User: The target is integrase, possibly a single domain of it: MQPLPEVGDLVRDTATGRVGFYVRSVSGRFLIRAVHGGAEWEAEPVDVQPATPLHELRARTAEINARSRRGLGG

The starting binder is an antibody Fv: VH: QVQLVQSGAEVKKPGSSVKVSCKASGYTFAYYQIHWVRQAPGQGLEWMGEILAILDLTHYNQRFKGRVTITADESTSTAYMELSSLRSEDTAVYYCARPLQPVNVYFAIWGQGTLVTVSS VL: DIVMTQTPLSLSVTPGQPASISCRSSQSLLHLSQSQSLHWYLQKPGQSPQLLIYEASNRASGVPDRFSGSGSGTDFTLKISRVEAEDVGVYYCMQHFESPATFGQGTKLEIK

The predicted pose of the binder on its target:
């Protein structure tokens, strides 16, 4: 079972092929916001994957390395 | 501290190009969009486009699509906006801006602005 | 493109008095998340714009509580409960419900 995405995670909606930012869960569905333009759509959790290419791994690594200071700043 | 520092003012002739830089510091540059907004003298604000460097994705205001190119260099944490075929109407202050978080669609942090004057 | 219309285009206010600025969009700015993609900026003389209110009603960090935003759908209001000298400048509403982001014409606030 995959853990829930965190707000701001870059995700892919495999049902539509769209990439966006996770906003939150509502009534068992995920709300996702477009990378550009701000449009929102609903997706089934089963269809939502991390945007897994190398750049997502870099993002997660950078976030871990920066946790000690950014988490304090908000 | 998060900062966006832009290149200095420029004076250009009609028909030429200008490339304004926006150097980011205090955060992981590639993960946040950089937006470009301009303001002609005595006028309001006009959104030009944006880039998200980690995905190398750009999106432009269609009124500028043929003349504006936005790029980013992750190694120097710098975004660029290039406007070609300059006209006197392009005289404006050009701003870069970024959201507070990548999911946000509003501009929380702004550069100081770069005046571009196109003399005819 | 979504058209943003501000009224008034200018206003002159005695210090300590309230001020109110209206912003109307040509279509609804309400997201599925129930947030409103309407944001307010202040540009003080000679400065870059600064974020005041995001998503219709949330004050940005450091913004005094005399500033408040309200409204939904197509009609939005920025209020200043007691205007101070430092509030002088041009106020812009902006939508980024869809691309391109668009701004209102601006409302110039002066102290009389």
């Amino acid at each position: 079972m995959q853990p829930l995405p965190e707000v701001g995670d870059l995700v892919r909606d495999t049902a539509t092929g769209r990439v966006g930012f996770y906003v939150r869960s509502v009534s068992g569905r995920f709300l996702i916001r477009a990378v550009h333009g701000g449009a929102e759509w609903e997706a089934e959790p089963v269809d939502v994957q991390p945007a897994t290419p190398l750049h997502e791994l870099r993002a997660r690594t950078a976030e871990i390395n920066a946790r000690s200071r950014r988490g304090l700043g908000g | 501290q998060v900062q966006l520092v832009q290149s200095g003012a420029e004076v250009k002739k009609p028909g030429s190009s200008v490339k304004v830089s926006c150097k980011a510091s205090g955060y992981t540059f590639a993960y946040y969009q950089i937006h470009w907004v301009r303001q002609a003298p005595g006028q309001g604000l006009e959104w030009m486009g944006e880039i998200l460097a980690i995905l190398d994705l750009t999106h432009y205001n269609q009124r500028f699509k043929g003349r504006v190119t936005i790029t980013a260099d992750e190694s120097t944490s710098t975004a660029y906006m290039e406007l070609s075929s300059l006209r006197s109407e392009d005289t404006a202050v050009y701003y870069c801006a970024r959201p507070l978080q990548p999911v946000n669609v509003y501009f929380a942090i702004w550069g100081q602005g770069t005046l571009v004057t196109v003399s005819s | 493109d979504i058209v943003m219309t501000q009224t008034p285009l200018s206003l002159s206010v005695t210090p300590g008095q309230p001020a109110s600025i209206s912003c109307r969009s040509s279509q609804s700015l309400l997201h599925l998340s129930q947030s409103q993609s309407l944001h307010w900026y202040l540009q003080k003389p000679g400065q870059s714009p600064q974020l005041l209110i995001y998503e219709a009603s949330n004050r940005a960090s450091g913004v005094p509580d005399r500033f408040s935003g309200s409204g939904s759908g197509t009609d939005f209001t920025l209020k200043i409960s007691r205007v101070e000298a430092e509030d002088v400048g041009v106020y812009y509403c902006m939508q980024h419900f869809e691309s391109p982001a668009t701004f209102g014409q601006g409302t110039k606030l002066e102290i009389k």

Where do they meet?

Expert: Mainly at the target's Val35 to Gly38 loop and nearby strand residues, including Phe21, Arg33 and Glu40. All structures and outcomes here are computed, with nothing measured. H: and L: mark the antibody's heavy and light chains, each numbered sequentially; unprefixed residues are the target's.

User: L:Phe97 grazes Gly37, Gly38 and Ala39. Would L:phenylalanine 97 to glycine tighten or loosen the grip?

Expert: Neither, the predictions suggest. Glycine grazes the same stretch, and L:His31 gains a hydrogen bond to Glu40. The ring seems dispensable.

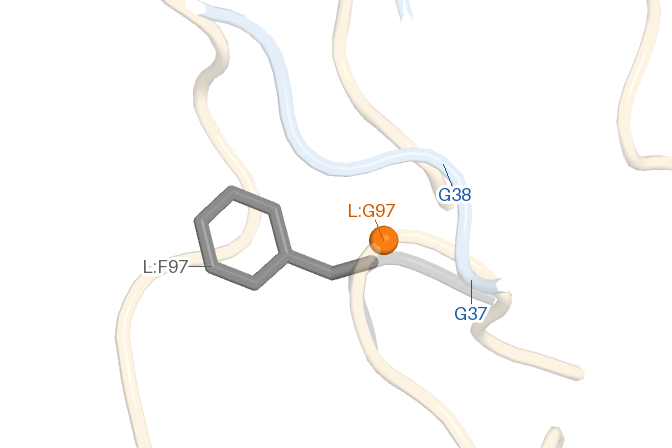
L:phenylalanine 97 to glycine beside Gly37 and Gly38, with the old residue gray, the new orange and the target blue. In every panel, a dashed line is a polar contact in that particular model; the text counts only contacts that most of the models share.

User: H:Tyr31 has no lasting target contact. Is binding preserved, improved or reduced following H:tyrosine 31 to glycine?

Expert: Preserved, as modelled. Glycine also stays unengaged, so there is probably little to lose.

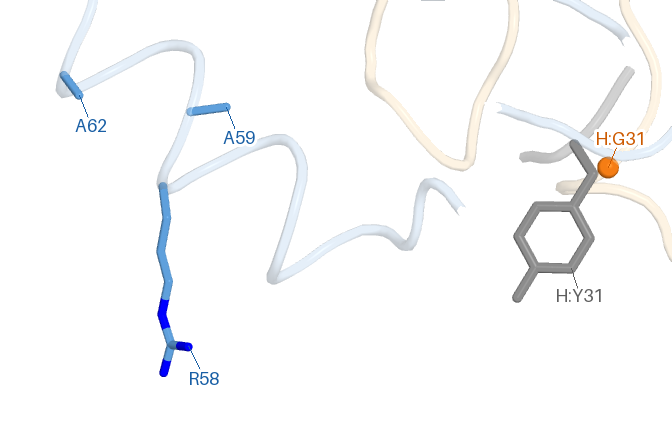
H:tyrosine 31 to glycine, with Arg58, Ala59 and Ala62.

User: L:Leu32 rests against Leu31 and Glu40, its backbone hydrogen-bonding to Glu40. How does L:leucine 32 to asparagine fare?

Expert: It is predicted to fare worse. No reliable pose emerges, but a polar amide plausibly makes a poor partner for hydrophobic Leu31.

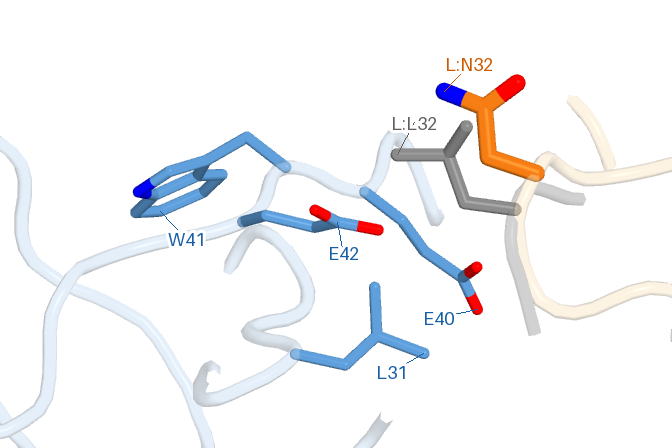
L:leucine 32 to asparagine, with Leu31 and Glu40.

User: H:His59 lies against His36. Is H:histidine 59 to aspartate predicted to give the better binder?

Expert: No, predicted comparable. Aspartate keeps that contact, which apparently needs no ring, and L:Ser35 gains a hydrogen bond to Arg33.

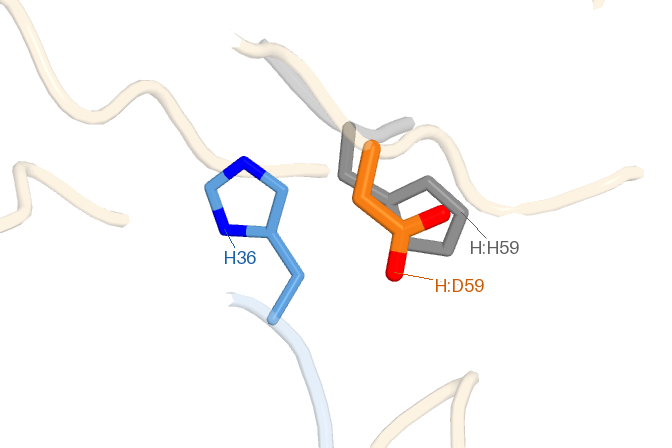
H:histidine 59 to aspartate, with His36.

User: H:Gln33 hydrogen-bonds to Val35's backbone, and H:Pro102 touches Phe21. Would H:glutamine 33 to asparagine with H:proline 102 to valine tighten or loosen the grip?

Expert: Tighten it, by prediction, and this variant becomes the parent sequence. H:Asn33 keeps the Val35 bond and adds one to His36, while H:Val102 meets Gly8 as well as Phe21. H:Leu52 also reaches Phe21, and H:Val103 reaches Val7. The shorter amide and the branched valine may both fit better, but neither can be credited alone.

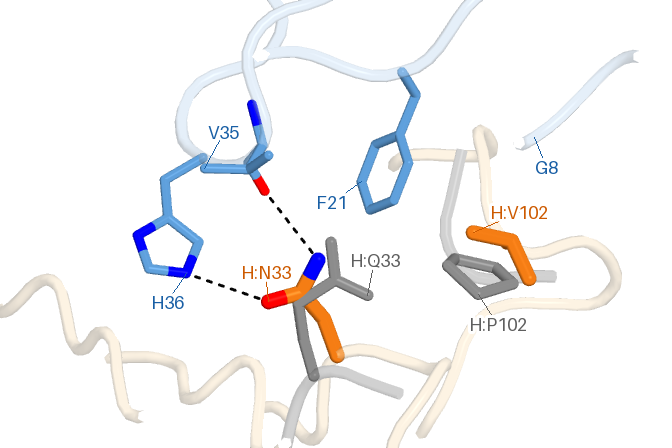
H:glutamine 33 to asparagine and H:proline 102 to valine, with Gly8, Phe21, Val35 and His36.

User: H:Asn33 now bonds to Val35 and His36. What happens to binding following H:asparagine 33 to threonine?

Expert: Predicted binding is reduced. Threonine only brushes Val35, and H:Leu57 loses its backbone bond to His36, though H:Leu52 gains Leu10. Threonine is probably too short to stand in for the amide.

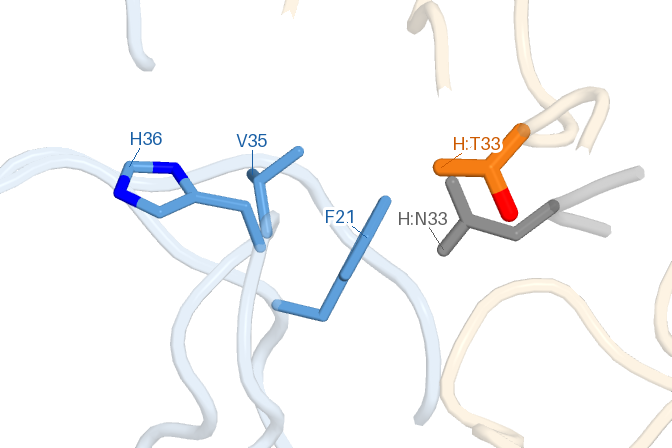
H:asparagine 33 to threonine, with Phe21, Val35 and His36.

User: H:Val102 sits against Gly8 and Phe21. How does H:valine 102 to tyrosine compare with the parent sequence?

Expert: It fares worse in the predictions. Tyrosine keeps both partners, but H:Val103 loses Val7, perhaps because the bulky ring displaces its neighbor.

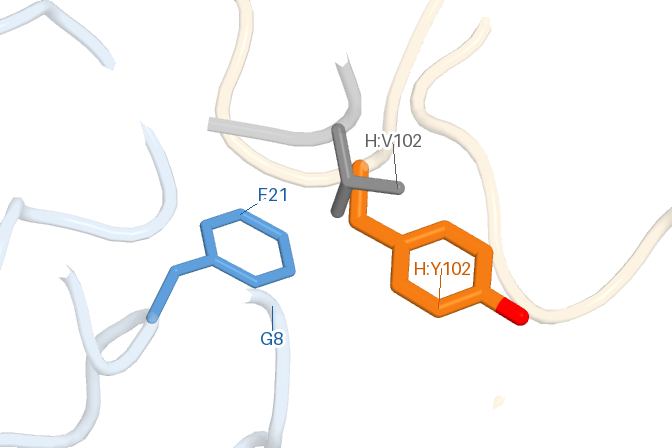
H:valine 102 to tyrosine, with Gly8 and Phe21.

User: H:Leu55 contacts Leu10. Is the H:leucine 55 to tyrosine variant predicted to bind better?

Expert: No, predicted worse. Tyrosine lies against Val19 and Ala51 instead, hydrogen-bonding to Ala51's backbone, and the pose shifts. The original arrangement may lack room for it.

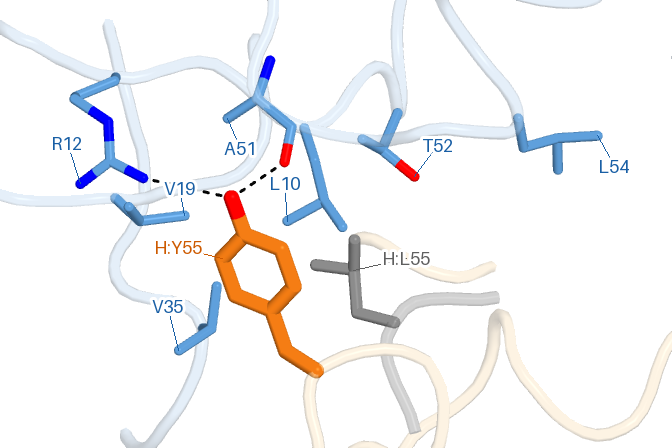
H:leucine 55 to tyrosine, with Leu10, Val19 and Ala51.

User: H:Val105 skims Arg33 and Gly38, and L:Phe97 skims Gly37 to Ala39. Would H:valine 105 to threonine with L:phenylalanine 97 to leucine tighten or loosen the grip?

Expert: Neither is expected. H:Thr105 remains in faint contact, while L:Leu97 makes backbone-to-backbone hydrogen bonds with Gly38 and Ala39. The contacts don't explain why these bring no gain.

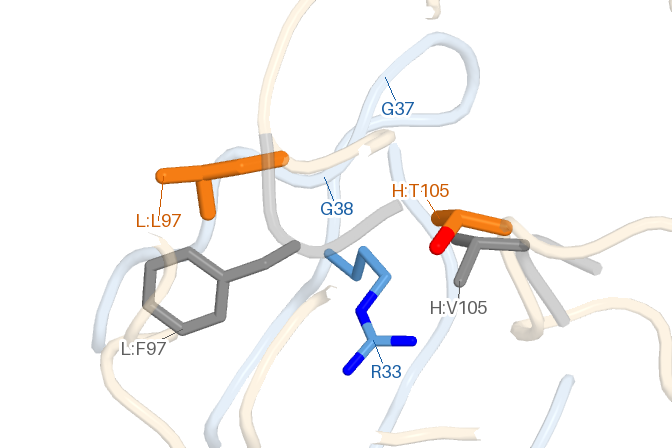
H:valine 105 to threonine and L:phenylalanine 97 to leucine, with Arg33, Gly37 and Gly38.

User: H:Leu55 leans on Leu10, while H:Asn104 hardly reaches Arg33. Is binding preserved, improved or reduced following H:leucine 55 to aspartate with H:asparagine 104 to methionine?

Expert: Greatly reduced, by prediction, with no dependable pose. A charge beside hydrophobic Leu10 could be costly, though the methionine may share the blame.

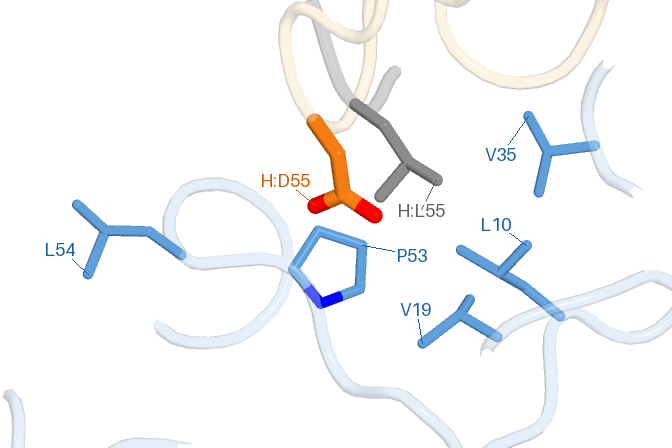
H:leucine 55 to aspartate, with Leu10, Val19 and Val35.

User: Back at H:Val102, against Gly8 and Phe21, how does H:valine 102 to leucine fare?

Expert: Worse, as computed. Leucine keeps only Gly8, H:Leu52 also loses Phe21, and the bonds from H:Asn33 and H:Leu57 to His36 disappear. New contacts elsewhere, with Leu10, Arg33 and Gly38, don't compensate. Together with tyrosine, this suggests that side chains larger than valine fit poorly.

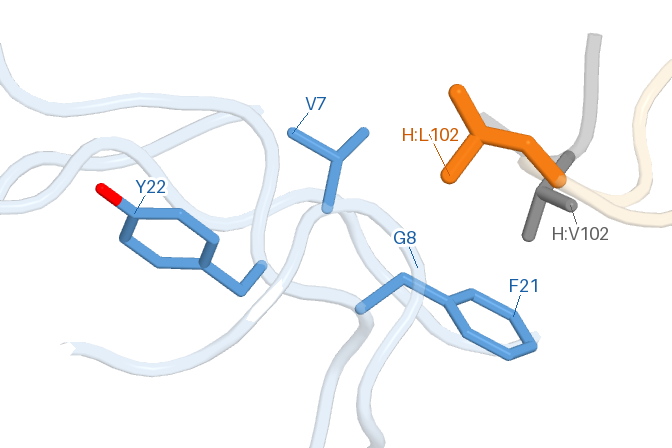
H:valine 102 to leucine, with Val7, Gly8 and Phe21.

User: L:Ser33 hydrogen-bonds to Arg24 and Glu40 through its backbone, and to Glu40 through its hydroxyl. Is L:serine 33 to arginine predicted to give the better binder?

Expert: No, predicted worse. Arginine trades those bonds for contact with Val26 and a salt bridge to Glu42. Serine's compact network is probably worth more.

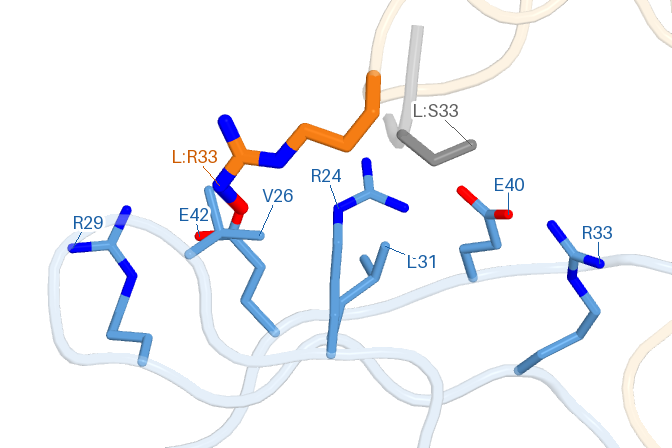
L:serine 33 to arginine, with Arg24, Val26, Glu40 and Glu42.

User: H:Glu50 presses against His36, which H:Thr58 merely brushes. Would H:glutamate 50 to tyrosine with H:threonine 58 to serine tighten or loosen the grip?

Expert: Loosen it sharply, the predictions say, leaving the pose uncertain. Tyrosine may crowd His36, but neither replacement is tried alone.

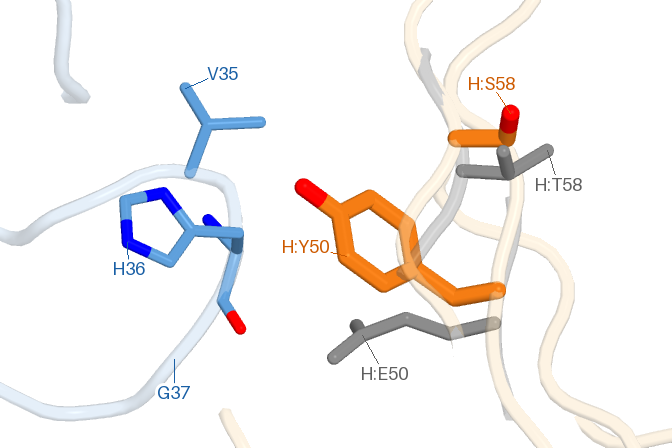
H:glutamate 50 to tyrosine and H:threonine 58 to serine, with Val35, His36 and Gly37.

User: H:Leu52 covers Phe21 and Val35, and H:Leu57's backbone bonds to His36. How does binding respond to H:leucine 52 to serine with H:leucine 57 to asparagine?

Expert: It is predicted to fall. H:Asn57 and H:Glu50 hydrogen-bond to His36, but H:Asn33 no longer does, and H:Ser52 leaves Phe21 and only grazes Val35 and His36. H:Leu55 swaps Leu10 for Val35, and L:Leu32 stops resting against Glu40. Lost hydrophobic cover may outweigh the polar gains, though the replacements' effects can't be separated.

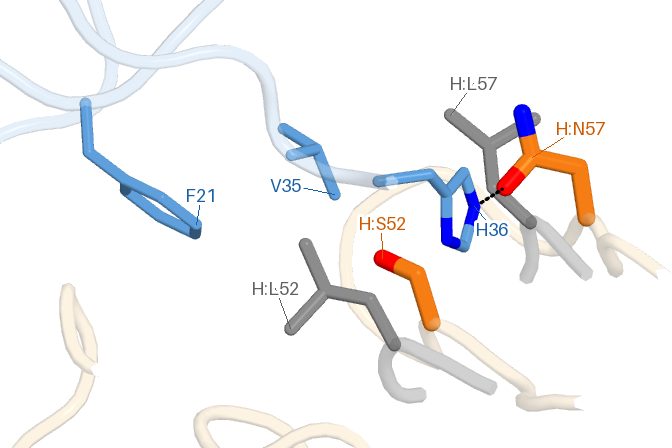
H:leucine 52 to serine and H:leucine 57 to asparagine, with Phe21, Val35 and His36.

User: H:Val105 scarcely reaches Arg33 and Gly38. How does H:valine 105 to leucine fare?

Expert: It is predicted to fare better, and joins the parent sequence. Leucine settles against both residues. Its extra length likely closes a gap that valine and the similarly sized threonine leave open.

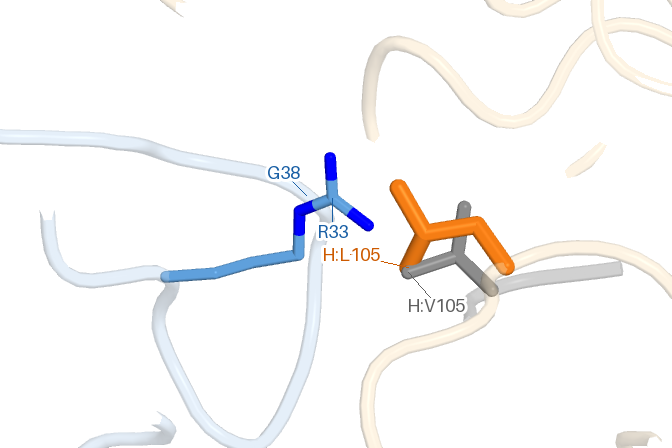
H:valine 105 to leucine, with Arg33 and Gly38.

User: H:Leu57 holds His36 only through a backbone bond. Is the H:leucine 57 to serine variant predicted to bind better?

Expert: Yes, predicted better, and it becomes the parent sequence. Serine keeps the backbone bond, nestles against His36 and adds a hydroxyl bond to it. H:Glu50 also hydrogen-bonds to His36 again. A small polar side chain seems to suit the histidine ring.

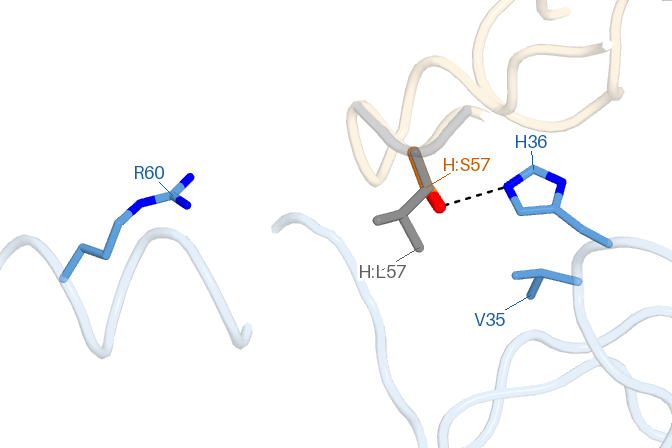
H:leucine 57 to serine, with Val35, His36 and Arg60.

User: L:Ser35 lightly touches Arg33. Would L:serine 35 to aspartate tighten or loosen the grip?

Expert: Likely neither, as modelled, so the parent sequence stays. Aspartate forms a salt bridge with Arg33 but sits near the similarly charged Glu40, and H:Asn33 loses its His36 bond. These effects may cancel.

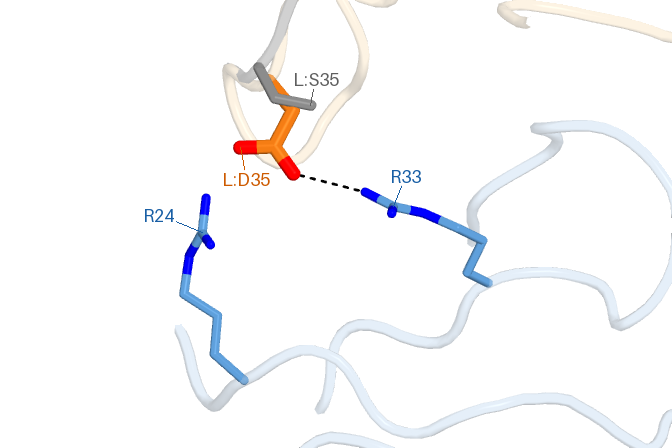
L:serine 35 to aspartate, with Arg24 and Arg33.

User: H:Leu52 covers Phe21 and Val35; L:His31 lies against Gly38 and Glu40, bonding to Gly38's backbone. Is binding preserved, improved or reduced following H:leucine 52 to glutamine with L:histidine 31 to arginine?

Expert: Reduced, by prediction. H:Gln52 loses Val35, and H:Asn33 loses its His36 bond. L:Arg31 keeps histidine's contacts and adds a salt bridge to Glu40, but approaches positive Arg33. Lost packing, repulsion or both could be responsible.

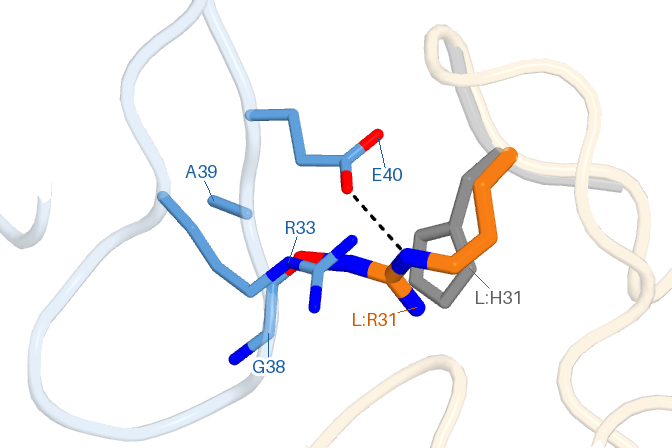
L:histidine 31 to arginine, with Arg33, Gly38 and Glu40, the old binder overlaid on the new pose.

User: Which variant ranks highest overall?

Expert: The one carrying H:Asn33, H:Ser57, H:Val102 and H:Leu105: VH: QVQLVQSGAEVKKPGSSVKVSCKASGYTFAYYNIHWVRQAPGQGLEWMGEILAILDSTHYNQRFKGRVTITADESTSTAYMELSSLRSEDTAVYYCARPLQVVNLYFAIWGQGTLVTVSS VL: DIVMTQTPLSLSVTPGQPASISCRSSQSLLHLSQSQSLHWYLQKPGQSPQLLIYEASNRASGVPDRFSGSGSGTDFTLKISRVEAEDVGVYYCMQHFESPATFGQGTKLEIK

It is predicted to bind far better than the starting design, with moderate confidence in the modelled interface.

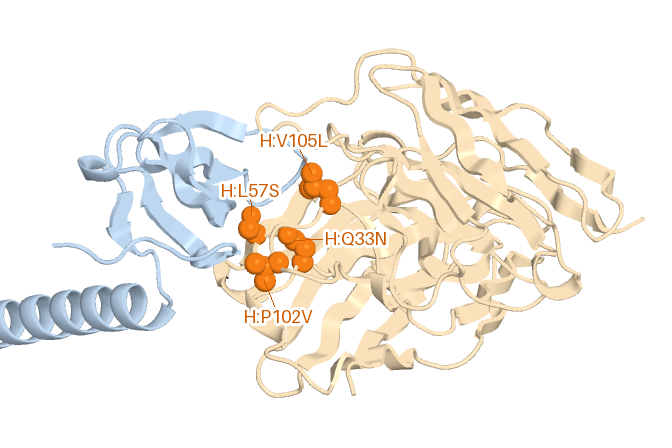
The whole final complex, target pale blue and binder pale orange, with side chains that differ from the start as orange spheres.

User: What does this target want from a binder?

Expert: The predictions favor close-fitting polar partners around His36: H:Asn33, H:Glu50 and H:Ser57. Beside them, they favor aliphatic side chains, with H:Leu52 and H:Leu55 covering Leu10, Phe21 and Val35, and H:Val102 and H:Val103 covering Val7, Gly8 and Phe21. Size depends on position: H:102 prefers valine to leucine, while H:105 prefers leucine's reach toward Arg33 and Gly38. Around Glu40, they favor keeping L:His31, hydrophobic L:Leu32 and small L:Ser33.

H:31, H:59, L:35 and L:97 tolerate the replacements tried. The predictions discourage tyrosine at H:55 or H:102, threonine at H:33 and, less certainly because those replacements come paired, tyrosine at H:50 or polar residues at H:52 and H:55. They also give no reward for a salt bridge that costs existing hydrogen bonds or brings like charges together.